Binder variants against a PaaI family thioesterase

The target is a PaaI family thioesterase from Alphaproteobacteria. Its site combines one face of a helix, neighbouring strands and several loops, offering both nonpolar and positively charged side chains.

Target sequence: MSVPPDRADRERPAPVPAPPPQGFVQLTGRGGYTTHNGPWYEKHDETGRLIRGFRVLPHHLNALGIIHGGLLSAFLDTTMGSAVWLATRRRAVTLRLQLDYLNNTRLNDWVEGVAECSGFDAEVAYVTARLYCRRHTLATGQGVFALLSPRRKD

Starting design, a helical minibinder of 93 residues: SEEEDKEDERLLEKVAKKALKQLAENYKKQTGKKLTKKEKKLFYKKIKAFIEQVMKEAGEKLVDYDDDEKDMLAYQTMLEMLNKLTKYVREQQ

Modelled complex:
């Protein structure tokens, strides 16, 4: 009587990730990039500000075992895009995204991002953003977004 | 025009119903509770008022939004209302 070799040799199952904090809703229907690189979450705080969040999972890490900078930039880009929508009610595309990476984070940490549209005119919106875990800032960012034309008139 | 106003009202009802449905679904996922009839009635009115205010502030009409824009509006309204619903229920004890 023996344990099958493949059971004895298998990695134990990955722990189930902790659920998001109360109030967060998972982003769905946002295309393949968000699905593949998620799950990502969001909520509005009591003042109506958008907060995005995600749990650091193994597929978010680079070869050094720290959060991939490209993931952080993509997460902030979508957060900024939502802030533009909330401020302007117009669709937008990213023209410029500039980030400073300040601190790393660990597997299973809960990361949050906030963004604010700092101004806009008829053609462009300017956005600032911050990514944090608990009270530590992980990254700060600035973005410029082109506002898409209003819906086509009859 | 009167035709645009009628269609705008129809779209408001459609977007509001979608937001309410999403609100109920997400509230149930987070709390395990279904909305009562009282809560549905109250929050349907709040949803409609919120959407009307948002569209007025933006200077936009729903007839000018495509389906993706209307879906985004419903979803964002649901997010706003989820926070308010949770607070409302808590205060009713």
């Amino acid at each position: 009587m023996s344990v099958p070799p493949d059971r004895a040799d298998r990695e134990r199952p990955a722990p189930v990730p902790a659920p998001p904090p109360q109030g967060f809703v998972q982003l769905t229907g946002r295309g393949g990039y968000t699905t593949h690189n998620g799950p990502w979450y969001e909520k509005h705080d009591e003042t109506g500000r958008l907060i995005r969040g995600f749990r650091v999972l193994p597929h978010h890490l680079n070869a050094l075992g720290i959060i991939h900078g490209g993931l952080l930039s993509a997460f902030l880009d979508t957060t900024m895009g939502s802030a533009v929508w909330l401020a302007t009610r117009r669709r937008a595309v990213t023209l410029r995204l500039q980030l400073d990476y300040l601190n790393n984070t660990r597997l299973n940490d809960w990361v949050e991002g906030v963004a604010e549209c700092s101004g806009f005119d008829a053609e462009v919106a300017y956005v600032t953003a911050r990514l944090y875990c608990r009270r530590h800032t992980l990254a700060t960012g600035q973005g410029v977004f082109a506002l898409l034309s209003p819906r086509r008139k009859d | 025009s009167e035709e645009e106003d009628k269609e705008d009202e129809r779209l408001l009802e459609k977007v509001a119903k979608k937001a309410l449905k999403q609100l109920a679904e997400n509230y149930k996922k987070q709390t395990g509770k279904k909305l009562t009839k009282k809560e549905k009635k109250l929050f349907y009115k709040k949803i409609k008022a919120f959407i009307e205010q948002v569209m007025k502030e933006a200077g936009e009409k729903l007839v000018d939004y495509d389906d993706d824009e209307k879906d985004m509006l419903a979803y964002q309204t649901m997010l706003e209302m989820l926070n308010k619903l949770t607070k409302y229920v808590r205060e009713q004890q």

All structures and shifts in binding described here come from prediction, not measurement. Each round alters the working design, the best one so far.

1. Q: Briefly, what does Y65E do to predicted binding? A: It impairs it greatly. The binder's loop residue Tyr65 rests against target Trp85, whereas the glutamate variant cannot be placed reliably on the target. A small, charged group is probably a poor substitute for a ring beside tryptophan. The starting design stays.

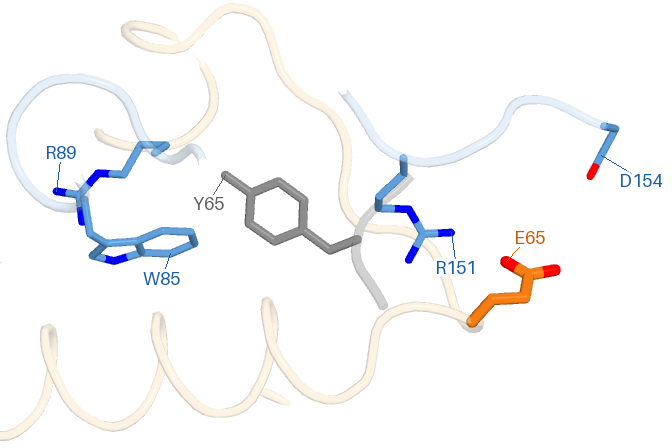
Y65E, overlaid on the earlier pose near target Trp85 and Arg89, with the old side chain gray, the new one orange and target residues blue. Each close-up shows one of several predicted models, with close polar atoms joined by dashes; the text follows the consensus of the predictions, so the two can differ.

2. Q: Is predicted binding enhanced by F50R? A: Yes, greatly. In the binder's second helix, Phe50 has no stable target contact, and Arg50 lies near target Arg89, a like charge that cannot explain the gain. Elsewhere, binder Glu60 gains a salt bridge to target Lys153 and binder Asp64 engages target Arg152 and Lys153, although binder Glu80 loses its hydrogen bond to target His44. The benefit may therefore be indirect. F50R is kept.

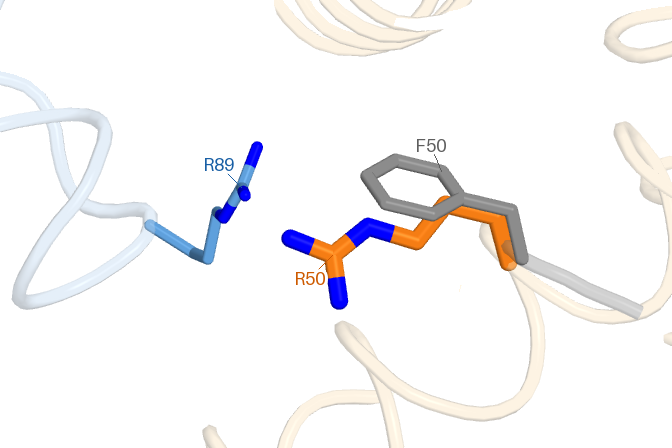
F50R beside target Arg89.

3. Q: For L73Y with L79H, which way does predicted binding move? A: Sharply downward. In the binder's third helix, Leu73 only grazes target Trp85 and Arg89, while Leu79 nestles against target Val25, Glu42, Lys43 and His44. The variant has no dependable bound arrangement. Losing the snug nonpolar fit of Leu79 is a plausible cause, but the changes are not tested separately. Both are dropped.

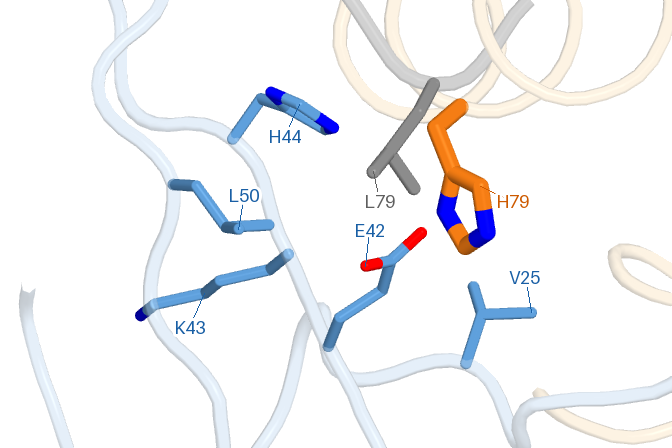
L79H among target Val25, Glu42, Lys43, His44 and Leu50.

4. Q: Is E60F predicted to bind more strongly or more weakly than the working design? A: More strongly. Binder Glu60, in a loop, touches target Pro150 and pairs with target Lys153. Phe60 gives up that salt bridge but lies against both Arg90 and Pro150 of the target. Its flat face probably suits the proline ring and the arginine's hydrocarbon stem. E60F is kept.

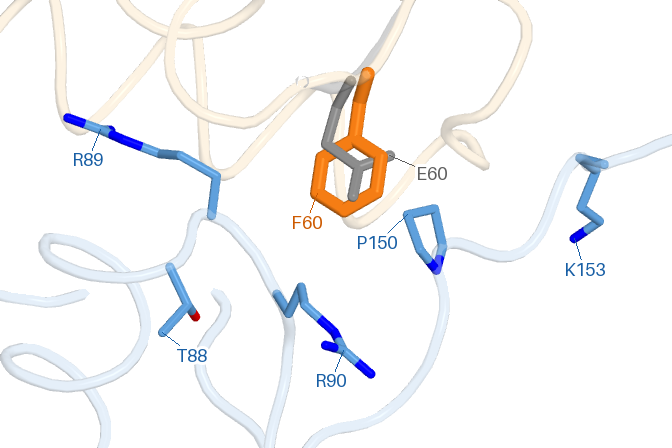
E60F near target Arg90, Pro150 and Lys153.

5. Q: In short, how does F60D affect modelled binding? A: It impairs it severely. Binder Asp60 trades the ring's contacts with target Arg90 and Pro150 for a salt bridge to target Arg151. Binder Asp64 also loses its backbone bond to target Arg152, and binder Tyr65 lets go of target Trp85 and Arg89. The new charge pair apparently cannot make up for a poorly seated loop. Phe60 stays.

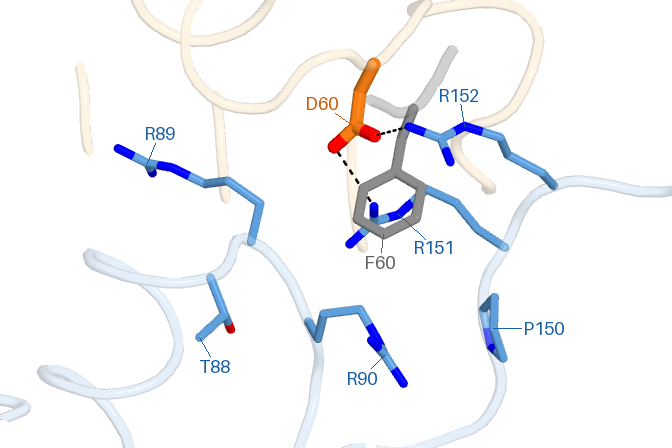
F60D near target Arg90, Pro150 and Arg151.

6. Q: Does R50E enhance computed binding? A: No, it is essentially unaltered. Binder Arg50 sits near target Arg89, while Glu50 finds no lasting partner. Contacts from binder Asp68 to target Arg91 and from binder Glu69 to target Trp85 lapse without evident cost. Since either charge serves, the gain in round 2 may come from replacing phenylalanine with something polar. Arg50 stays.

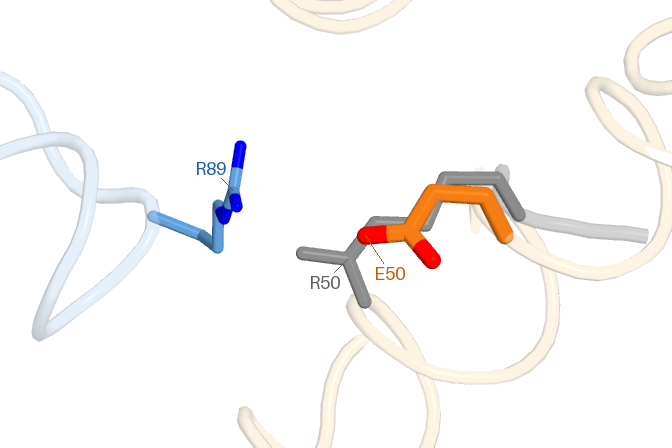
R50E beside target Arg89.

7. Q: In which direction do F60W and E80L together shift predicted binding? A: Downward. Binder Trp60 meets target Arg90 and Pro150 as phenylalanine does. Binder Leu80 still touches target His44 but lacks the glutamate's salt bridge to target Arg89. A new contact between binder Tyr75 and target Arg30 does not compensate. The bulkier ring, the lost charge or both could be responsible, and neither change is kept.

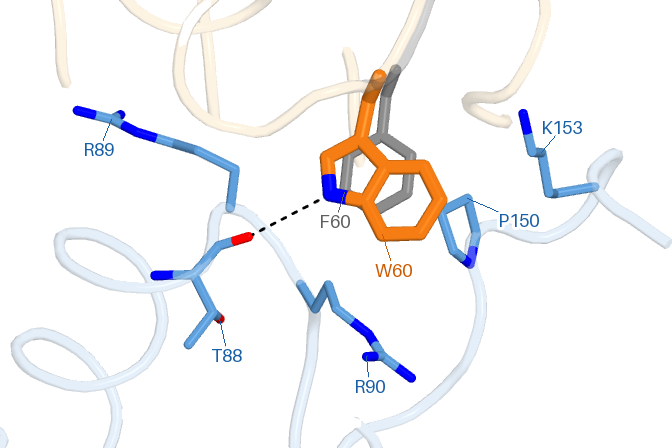
F60W near target Arg90 and Pro150.

8. Q: Is the variant with D67E and E69D a stronger or weaker binder in the model? A: Neither, it is about on par. Binder position 67 loses a faint contact with target Lys153. Binder Asp69 keeps the salt bridge to target Arg91 but lacks the glutamate's reach to target Trp85, Pro150 and Arg151. Other contacts rearrange, including a new salt bridge from binder Asp66 to target Arg151, perhaps balancing the losses. Neither change is adopted.

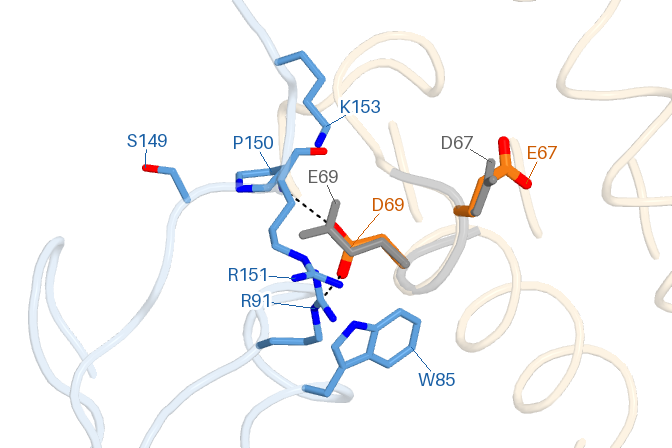
E69D and D67E near target Trp85, Arg91, Arg151 and Lys153.

9. Q: Briefly, what is the predicted effect of V63E? A: Essentially none. Binder Val63 only brushes target Arg152, and Glu63 makes no persistent contact, so this loop side chain seems to contribute little. Val63 stays.

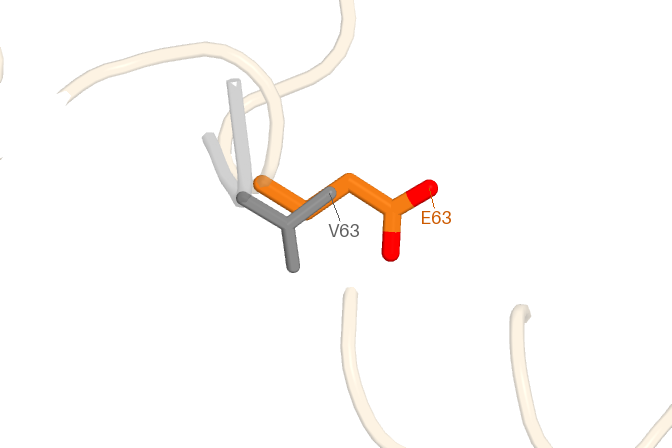
V63E, with no target residue close enough to draw.

10. Q: Is modelled binding enhanced by D64E? A: No, it is much the same. Binder Asp64 shares a backbone hydrogen bond with target Arg152, whereas Glu64 merely skims target Pro150, Arg151 and Arg152. That bond appears dispensable on its own. Asp64 stays.

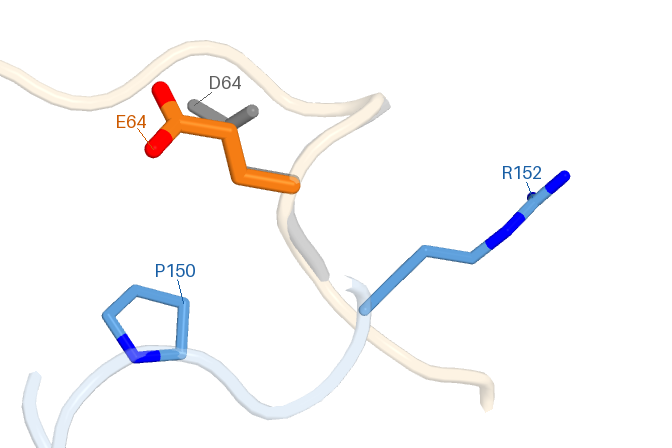
D64E near target Pro150 and Arg152.

11. Q: For Q76H with N83P, which way does computed binding move? A: Upward. Binder Gln76 hydrogen-bonds to target His44 and touches target Leu86; His76 gives up the bond and lies against target Trp85 and Leu86. Binder position 83 stays at the fringe, near target His44. A ring may fit the nonpolar face of the target helix better, though the proline could also contribute. Both changes are kept.

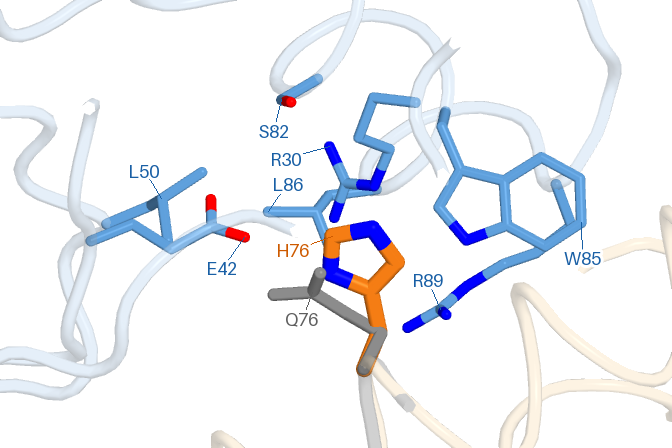
Q76H near target Ser82, Trp85 and Leu86.

12. Q: Is Q30S expected to bind more strongly or more weakly than the working design? A: Neither, the two are about level. Gln30, in the binder's first helix, hydrogen-bonds to the backbone of target Gly23 and Phe24, while the shorter serine holds no contact. Water may satisfy those backbone groups about as well. Gln30 stays.

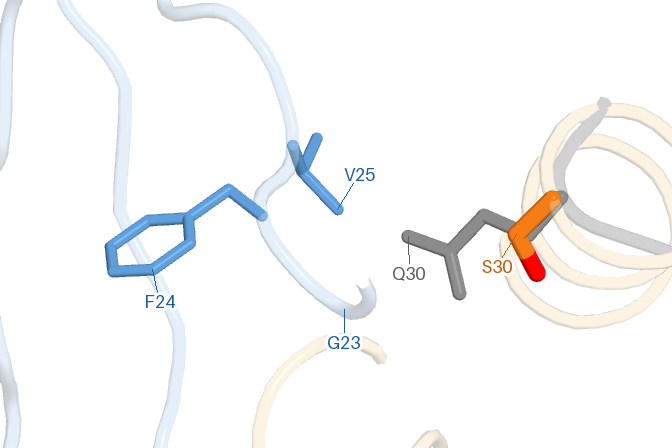
Q30S near target Gly23, Phe24 and Val25.

13. Q: In short, what does F60R do to predicted binding? A: It impairs it. Binder Arg60 still touches target Pro150, but puts a positive charge beside target Arg90, where the ring lies in the working design. Binder Tyr65 and Glu69 lose contact with target Pro150, and Glu69 also loses its bond to the backbone of target Arg151. Repulsion may unsettle this region. Phe60 stays.

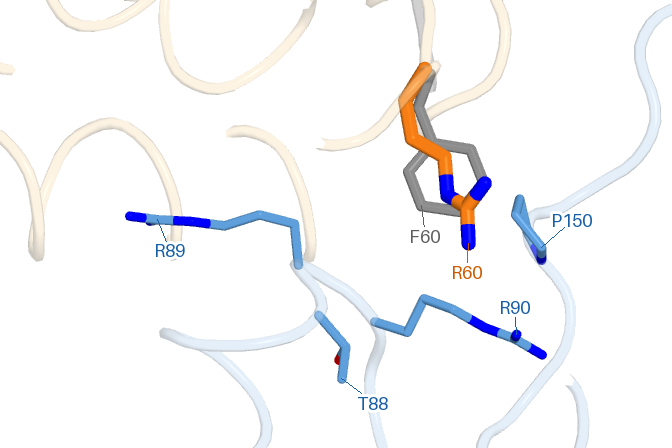
F60R near target Arg89, Arg90 and Pro150.

14. Q: Does Y65Q enhance modelled binding? A: No, it diminishes it. Binder Tyr65 leans on target Trp85 and Pro150 and hydrogen-bonds to the backbone of target Arg89, whereas Gln65 only grazes target Arg151. Binder Phe60 also slips from target Arg90 and Pro150 to Arg89. Together with round 1, this suggests that tyrosine anchors the loop. Tyr65 stays.

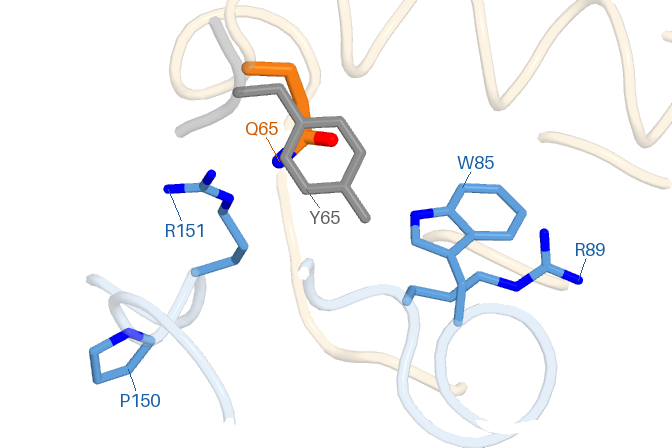
Y65Q near target Trp85, Arg89, Pro150 and Arg151.

15. Q: In which direction do V63T and D64S move predicted binding? A: In neither. Binder Thr63, like valine, hardly reaches target Arg152. Binder Ser64 retains the backbone bond to target Arg152 and adds another to target Arg151. Main-chain bonding needs no particular side chain, which may explain the tolerance. Neither change is adopted.

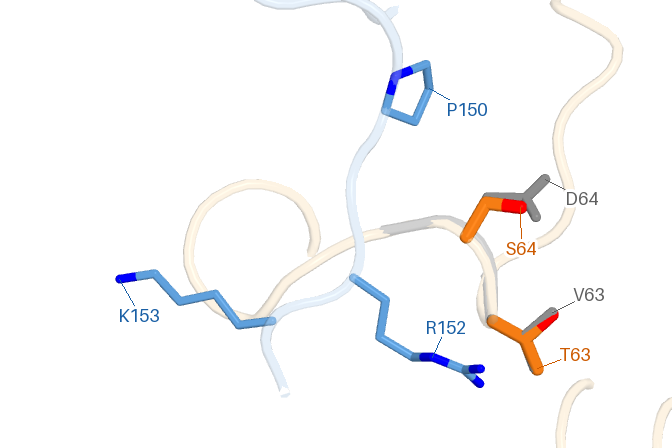
D64S and V63T near target Pro150, Arg152 and Lys153.

16. Q: Is E80D a stronger or weaker binder in the model? A: Neither, it roughly matches the working design. Binder Glu80 touches target His44 and forms a salt bridge with target Arg89. The shorter Asp80 instead hydrogen-bonds to that histidine, and binder Leu79 loses contact with target Lys43. One polar interaction seems to stand in for another. Glu80 stays.

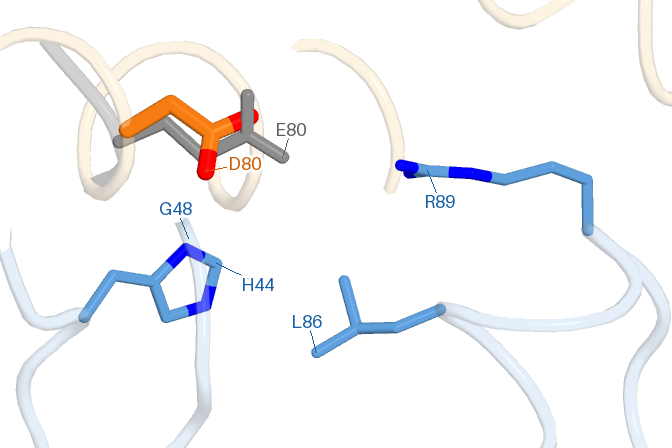
E80D near target His44, Leu86 and Arg89.

17. Q: Briefly, how does F60Y affect computed binding? A: It has no clear effect. Binder Tyr60 rests on target Arg90 and Pro150 just as phenylalanine does, suggesting that the shared ring matters and the hydroxyl adds little. Phe60 stays.

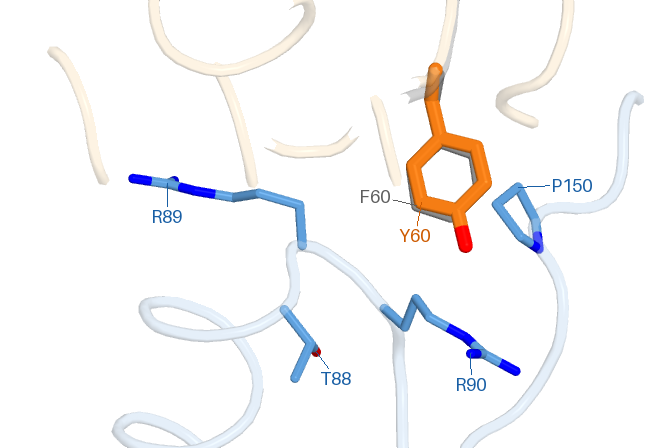
F60Y near target Arg90 and Pro150.

The best design overall is the working design from round 11, carrying F50R, E60F, Q76H and N83P. It is predicted to bind far better than the start, with a confidently modelled interface.

Final sequence: SEEEDKEDERLLEKVAKKALKQLAENYKKQTGKKLTKKEKKLFYKKIKARIEQVMKEAGFKLVDYDDDEKDMLAYHTMLEMLPKLTKYVREQQ

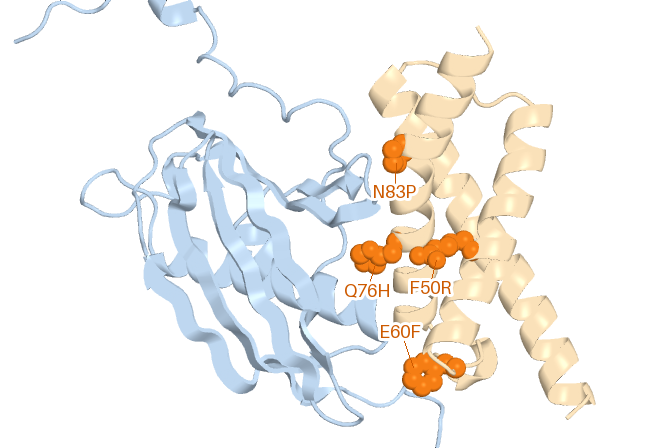
The final complex, with the target pale blue, the binder pale orange and side chains that differ from the start as orange spheres.

Against this target, the predictions favor an aromatic binder loop: tyrosine at 65 against target Trp85 and Pro150, and phenylalanine or tyrosine at 60 against target Arg90 and Pro150. In the favored design, binder Met72 and His76 also cover target Trp85, although the histidine's benefit is seen only alongside Pro83. Binder Leu79 supplies a nonpolar fit against the target strand, acidic binder residues 66, 68 and 69 pair with target Arg91, and either acid serves at binder position 80. Binder position 50 does well with either charge in place of phenylalanine, while 30, 63 and 64 tolerate the substitutions tried.

The predictions disfavor charged residues at binder position 60, and glutamate or glutamine at 65. They also disfavor L73Y with L79H and F60W with E80L, without singling out either member of each pair. Although the site is rich in arginine, the loop's anchoring positions are predicted to do better with rings than with complementary charges.